Designing a minibinder against adenylyl-sulfate kinase

A tyrosine sits in a loop near the end of the target chain, where several parts of a small binder meet it. The target is adenylyl-sulfate kinase from Rhizobium meliloti, or possibly just one domain of it, and the binder is 89 residues long.

Target sequence: MLIILGGLPGSGKTTIARALAKRLRAVHVRVDTIEQCIRASGVPGSVVGAAGYVTAYGVAEDNLTLGHTVIADSVNGLGVTRAAWLAVADRSAAPAVELEVVCRTRRNIAAARKPGFPTYRV

Starting binder: MAKEKLKKVIKEILYLRKELEEIVKDSDIEIDVNPAPYLPKLLEKLRKELGSKEKVKKMVKEIEKEGIEKGYMDKNFLKFIKELFDVKN

Predicted starting complex, target first:
């Protein structure tokens, strides 16, 4: 299964991703980690571009093909990145689920419903 | 075969939900779970294989009944499945 994990920086996304990966014994593919490693190799941040995402897609596909569950940990605010993750799942013949991590105050609980495709909240 | 594949995917989604619930327990973190990108595609594939939308609907109802009887079905997931089938007609 591909678990496509989205959420803004500071939402608790990576904390959730790590906890979930431990519980499921899933492969945690974190785009930020890949980008940090590319920069640490001497590639300037302005040149990294899509390299982190393209690398993450390949690593995820390899592990899904082996039958592992993969947590795709990235900022998935763009329709193109979400579509690319879904294409990885399709090429791997794996189920896919999208998760959106939101940190909310008590005042925002009643406003948590989103328009569009049906979803359900944990 | 087709029924078992669909049931397996549904159980995996419900298991994921159960693990997420434990992770966010007693926190202000909320997680929206969206199986819609994959699950509708799987149901359409099954419609083509079975040759009938009615056969797919019957299969889903059997899986829901089994999940309720065995205690692993989720009320919110049942609502999601009904909306996904667009049973407004």
């Amino acid at each position: 299964m591909l678990i496509i994990l989205g959420g803004l920086p500071g939402s608790g996304k990576t904390t959730i991703a790590r906890a979930l990966a431990k519980r499921l014994r899933a492969v945690h593919v974190r785009v930020d980690t890949i980008e940090q490693c590319i920069r640490a190799s001497g590639v300037p941040g302005s040149v990294v571009g899509a390299a982190g995402y393209v690398t993450a897609y390949g690593v995820a596909e390899d592990n899904l093909t082996l039958g592992h569950t993969v947590i795709a940990d990235s900022v998935n605010g763009l329709g193109v990145t979400r579509a690319a993750w879904l294409a990885v799942a399709d090429r791997s013949a794996a189920p896919a689920v999208e998760l959106e991590v939101v940190c909310r105050t008590r005042r925002n609980i009643a406003a948590a419903r989103k328009p569009g495709f049906p979803t359900y909240r944990v | 075969m087709a029924k078992e594949k669909l049931k397996k995917v549904i159980k995996e989604i419900l298991y994921l939900r159960k693990e997420l619930e434990e992770i966010v327990k007693d926190s202000d973190i909320e997680i929206d779970v969206n199986p819609a990108p994959y699950l509708p595609k799987l149901l359409e594939k099954l419609r083509k294989e079975l040759g009938s939308k009615e056969k797919v609907k019957k299969m889903v109802k059997e899986i829901e009944k089994e999940g309720i009887e065995k205690g692993y079905m989720d009320k919110n997931f049942l609502k999601f499945i009904k909306e996904l089938f667009d049973v407004k007609n």

Every structure here is computed, and every statement about binding comes from a prediction rather than a measurement.

That tyrosine is Y120, and it touches binder R17, V33, N76, F77 and F80. The binder's first helix lies against target L20, R23 and L24. Its strand, residues 29 to 34, makes backbone hydrogen bonds with target E98, E100 and V102 on one side and Y120 and V122 on the other. Each round alters the best design so far, called the reference.

Round 1 tries R17E+I31L+F77I+E83D, which is predicted to bind more weakly. Binder L31 keeps its backbone bond to target V122 but trades packing on L99 for V101. In the binder's fourth helix, I77 hardly reaches target Y120, and the shorter D83 loses P118. Thinner packing on this loop may be the cost, though no substitution is tested alone.

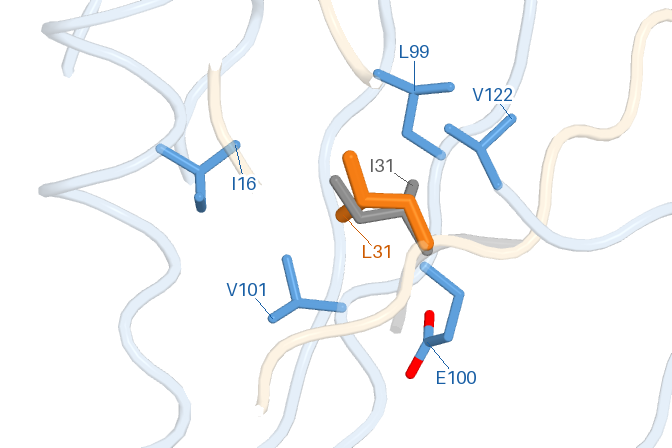
Binder I31L near target I16, L99, V101 and V122, with the old side chain gray, the new one orange and target residues blue. Dashes in these pictures mark polar contacts in a single prediction; only those that persist from model to model count as bonds in the text.

Round 2 makes Y15N+F80Y, and the modelled interface improves. Binder Y80 adds a hydroxyl while keeping the ring against target P118, T119 and Y120. The smaller N15, in the first helix, nearly lets go of target L24. These contacts offer no clear reason for the gain. Both substitutions pass into the new reference.

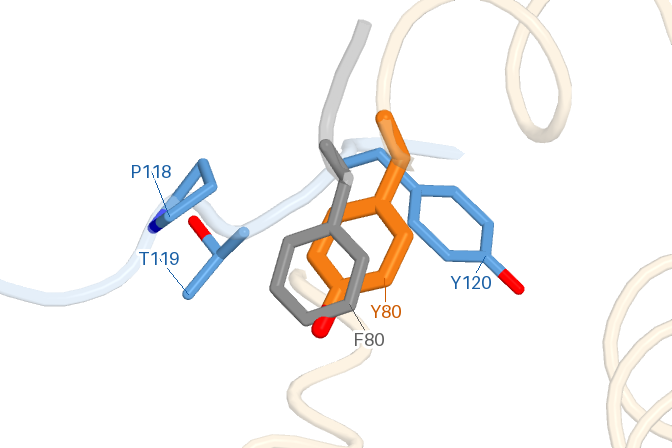
Binder F80Y beside target P118, T119 and Y120.

In round 3, F77L is predicted to be deleterious. Leucine still packs against target Y120, but binder P40 and L84 lose their contacts with target F117. The larger, flat phenylalanine may do more to hold the surrounding binder side chains in place, so F77 stays.

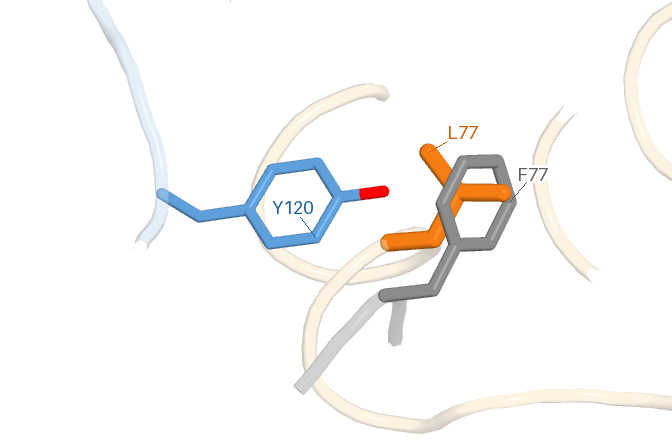
Binder F77L next to target Y120.

With A36P in round 4, the modelled interface deteriorates sharply. The alanine, in the binder's second helix, rests on target F117, whereas proline only brushes A96 and V97. Binder N34 also loses a hydrogen bond to target E98, and Y38 leaves A96. Proline restricts the backbone, and placing it directly before P37 probably distorts this segment.

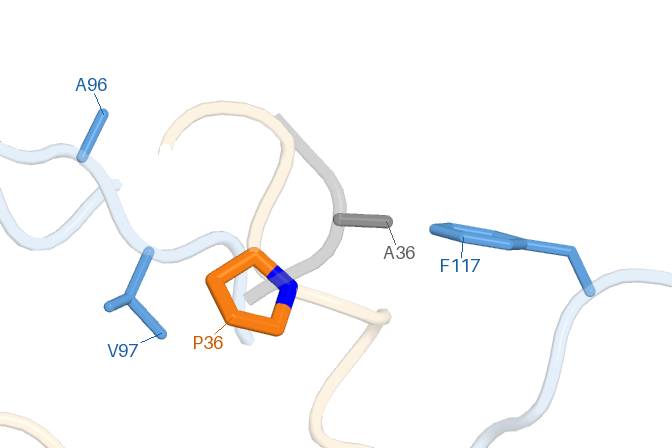
Binder A36P with target A96, V97 and F117.

Round 5 combines A36Q+P37H+L78M+V87K and is predicted to bind more tightly. Binder Q36 maintains the packing on target F117. H37 stays against target L86 and adds a hydrogen bond to E98, which a proline side chain cannot do, while N34 loses one to that same glutamate. M78 and K87 have no lasting target contact. The histidine is a plausible contributor, but the credit is shared, and all four join the reference.

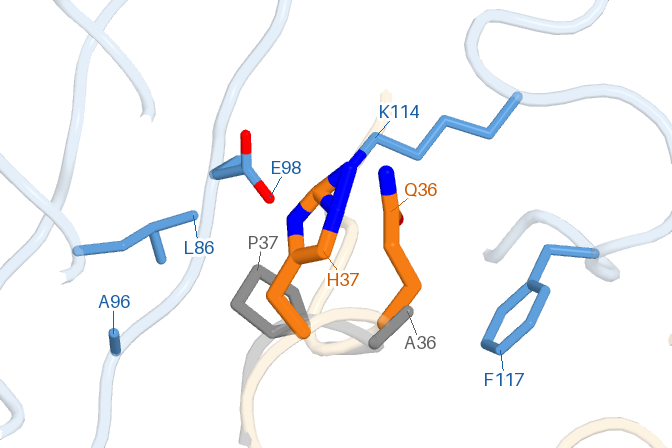
Binder P37H and A36Q near target L86, E98 and F117.

N34D+Y80Q, in round 6, is predicted to weaken binding. Binder D34 keeps its backbone bond to target E98 but brings a negative charge close to that acid. Q80 gives up the ring that lay on target P118, and binder V33 loses its backbone bond to Y120. Charge repulsion and lost packing are both likely costs.

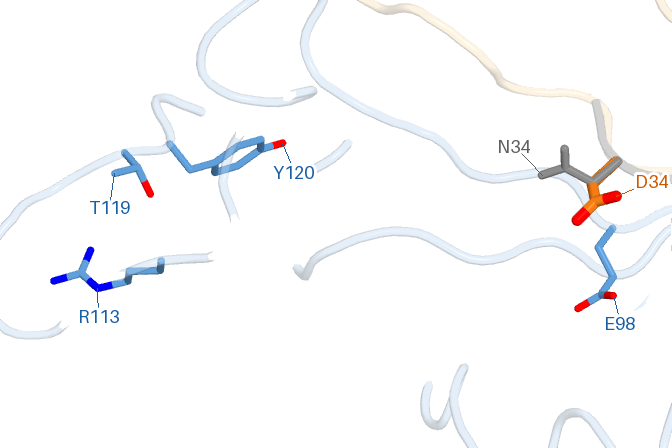
Binder N34D beside target E98, R113, T119 and Y120.

Round 7 introduces I23D+E30F, with a large predicted loss of binding. Binder I23 covers target A19, L20 and R23, while aspartate offers only a salt bridge to R23. On the binder strand, F30 packs against target R104, A112 and R121 but forfeits the glutamate's salt bridge to R107. The pair appears to put charge on a greasy patch while removing it from a basic one.

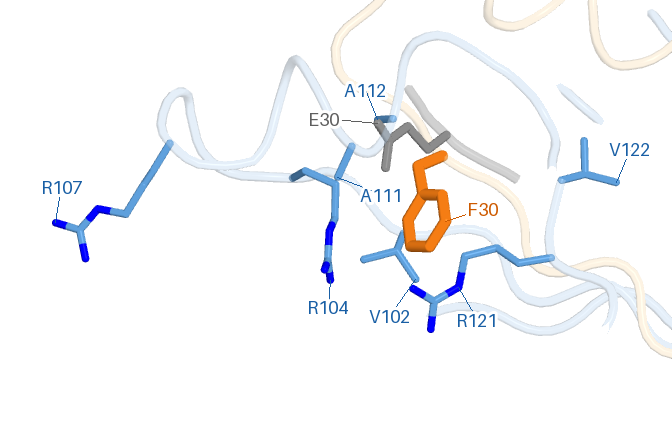
Binder E30F among target V102, R104, R107, A112 and R121.

For E21M+N34W+L84Y+N89E in round 8, the prediction is weaker binding. Binder M21 still touches target V122, and the bulky W34 spreads over E98, R113 and T119. Y84, however, loses the leucine's packing on target F117 and P118, which may outweigh the tryptophan's added surface. Position 89 stays clear of the target.

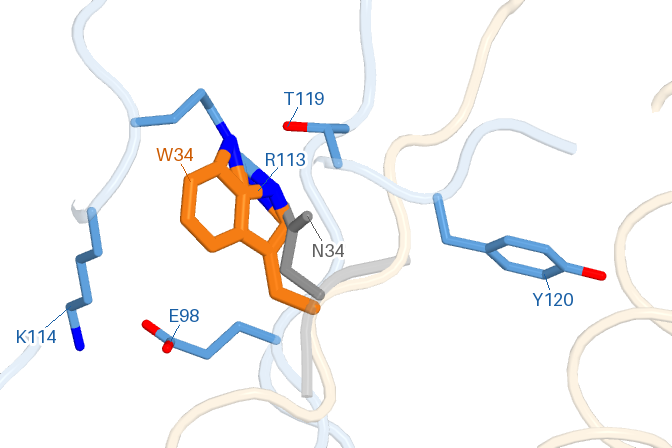
Binder N34W near target E98, R113 and T119.

Round 9 tests Q36F alone, and it is predicted to be deleterious. The new ring settles on target P118 and T119 instead of F117. Binder E30 also loses its salt bridge to target R107, and H37 its hydrogen bond to E98. Alanine and glutamine both reach F117, so fit seems to matter more here than hydrophobic bulk.

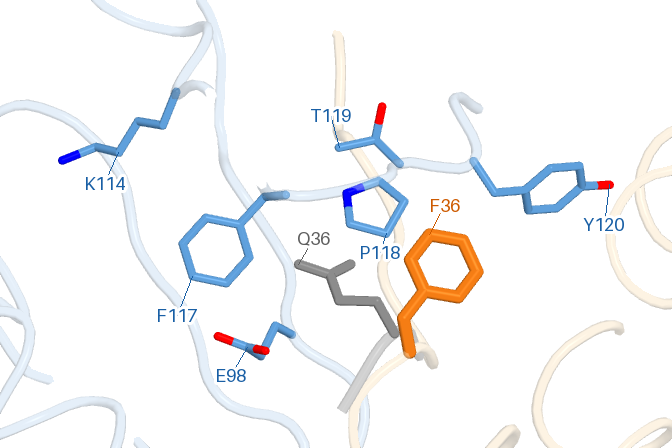
Binder Q36F beside target F117, P118 and T119.

The round 10 design, H37D+Y38K+D74L+N76K, is predicted to bind far more weakly. Binder D37 loses target L86 and E98, perhaps repelled by the acids nearby. K38 keeps target P95 but not A96, and Q36 comes off F117. In a binder loop, L74 cannot make the aspartate's hydrogen bond to target Y120, and K76 loses an already faint contact with it. The damage is too widespread to assign to one substitution.

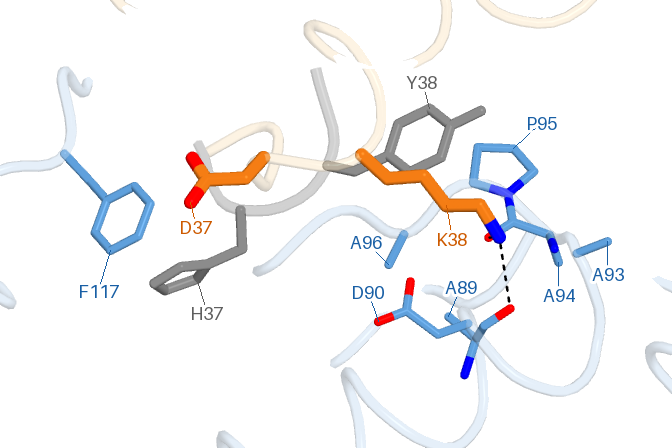
Binder Y38K and H37D near target D90, P95 and A96.

Round 11 brings E21I+D32S+V33Y+Q36R, and the modelled interface deteriorates badly. The binder shifts on the target. Binder D32 had a backbone bond to target E100 and salt bridges to R107 and R121, while V33 packed on L99 and bonded to the Y120 backbone. Their replacements keep none of this, and I21 leaves target V122. R36 finds a salt bridge with target E98, but that seems poor compensation for dislodging the middle of the strand.

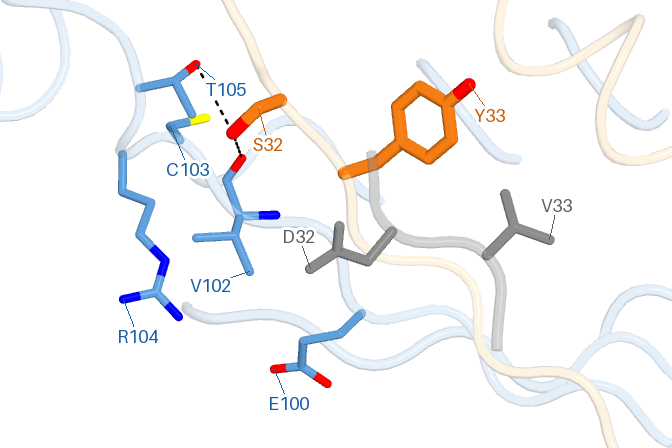
Binder D32S and V33Y, with the old binder laid onto the new pose, near target E100, V102 and R104.

In round 12, P40N is predicted to be beneficial. Neither side chain holds a steady contact with the target, so the effect is presumably indirect, perhaps through relaxing the binder's second helix. Binder H37 moves its hydrogen bond from target E98 to D90 and packs there, while D32 gains packing on R113. The same hydrogen bond switch occurs in rounds 6 and 8, so it cannot be the whole explanation. This design becomes the reference.

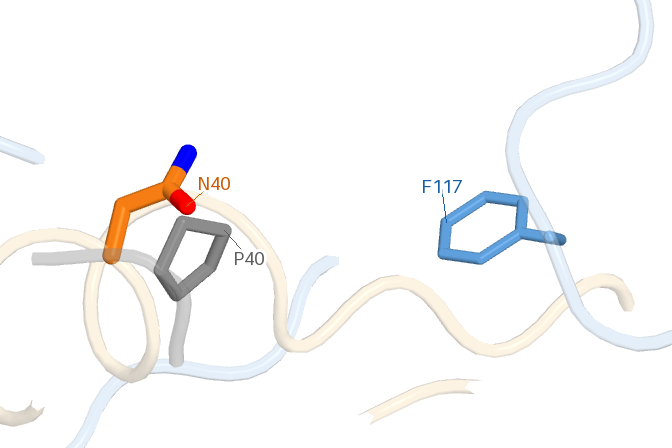
Binder P40N with target F117.

Round 13 pairs E19P+L20Q, and predicted binding falls steeply. Binder P19 touches the target helix but loses the salt bridge to R23. Polar Q20 abandons the hydrophobic patch of target L20, L99 and V122, and binder L16 and I23 lose packing too. A proline within the helix and an amide in a greasy site could each do harm.

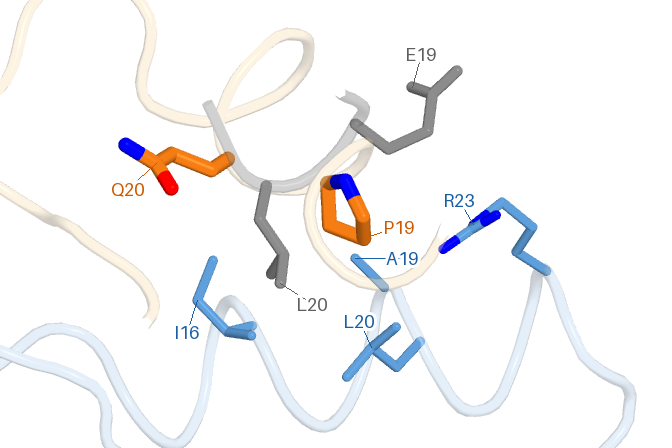
Binder E19P and L20Q, with the old binder laid onto the new pose, near target I16, A19, L20 and R23.

I31V+F77H follows in round 14 and is predicted to bind more weakly. The smaller binder V31 retains its backbone bond to target V122 and reaches L99 and V101, but stops packing on I16 and V122. H77 loses what little contact F77 still has with target Y120. As in round 1, these positions change together, so a preference for isoleucine at 31 is only suggested.

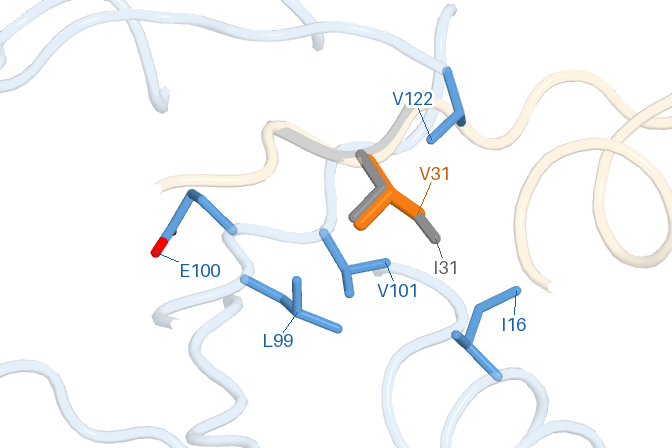
Binder I31V among target I16, L99, V101 and V122.

Round 15 applies I13Y+E22Q+I23F+P35Y, and the modelled interface deteriorates. Binder Q22 gains a hydrogen bond to target R23, F23 trades packing on R23 for I16, and Y35 settles on V97. Y13 only grazes the target. Meanwhile binder L16 loses target I3 and V97, and R17 loses Y120, suggesting that the larger side chains nudge the first helix out of place.

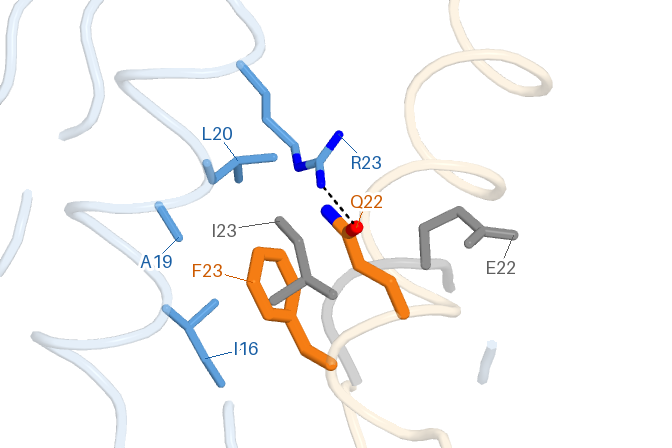
Binder I23F and E22Q against target I16, A19, L20 and R23.

In round 16, L20F is predicted to be deleterious. The ring still packs on target L20 and L99, but contacts I16 in place of V122. Binder I31 loses both its packing and its backbone bond with V122. Phenylalanine seems to crowd a space that leucine fits, disturbing the neighbouring strand.

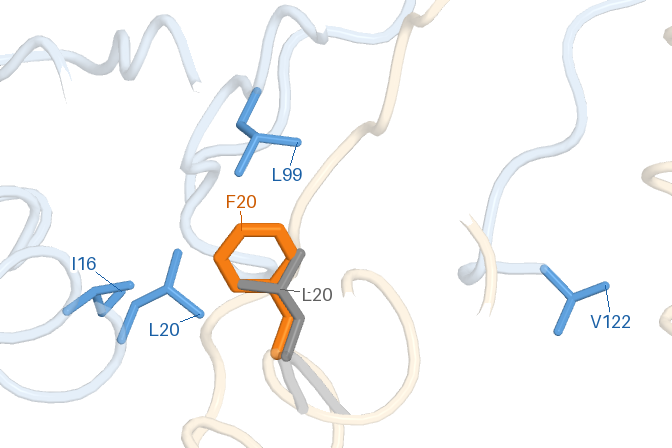
Binder L20F among target I16, L20, L99 and V122.

The best design overall comes from round 12 and carries Y15N+A36Q+P37H+P40N+L78M+F80Y+V87K. It is predicted to bind far more tightly than the starting binder, and its interface is modelled with confidence.

Final binder: MAKEKLKKVIKEILNLRKELEEIVKDSDIEIDVNPQHYLNKLLEKLRKELGSKEKVKKMVKEIEKEGIEKGYMDKNFMKYIKELFDKKN

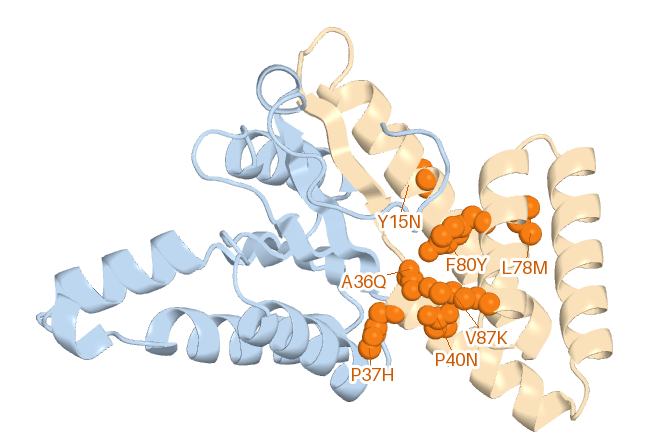
The final complex, with the target pale blue, the binder pale orange and side chains that differ from the start as orange spheres.

For this target, the predictions favor a binder strand that pairs with the backbone from E98 to V102, with isoleucine at binder position 31 and valine at 33 against target L99. They favor acids at binder 30 and 32, facing the target's arginines, and neutral asparagine at 34 beside target E98. In the first helix, aliphatic L16, L20 and I23 cover the hydrophobic patch around target L20, while binder E19 pairs with R23.

In the second helix, the favored residues are Q36, H37 near target L86 and D90, Y38 on P95 and A96, and N40. In the fourth, they are phenylalanine at 77 and an aromatic ring at 80 against target P118. Single substitutions argue against proline or phenylalanine at binder 36, phenylalanine at 20 and leucine at 77. With less certainty, the combined substitutions argue against acids at 23, 34 and 37, a polar residue at 20, proline at 19 and bulk in the middle of the strand.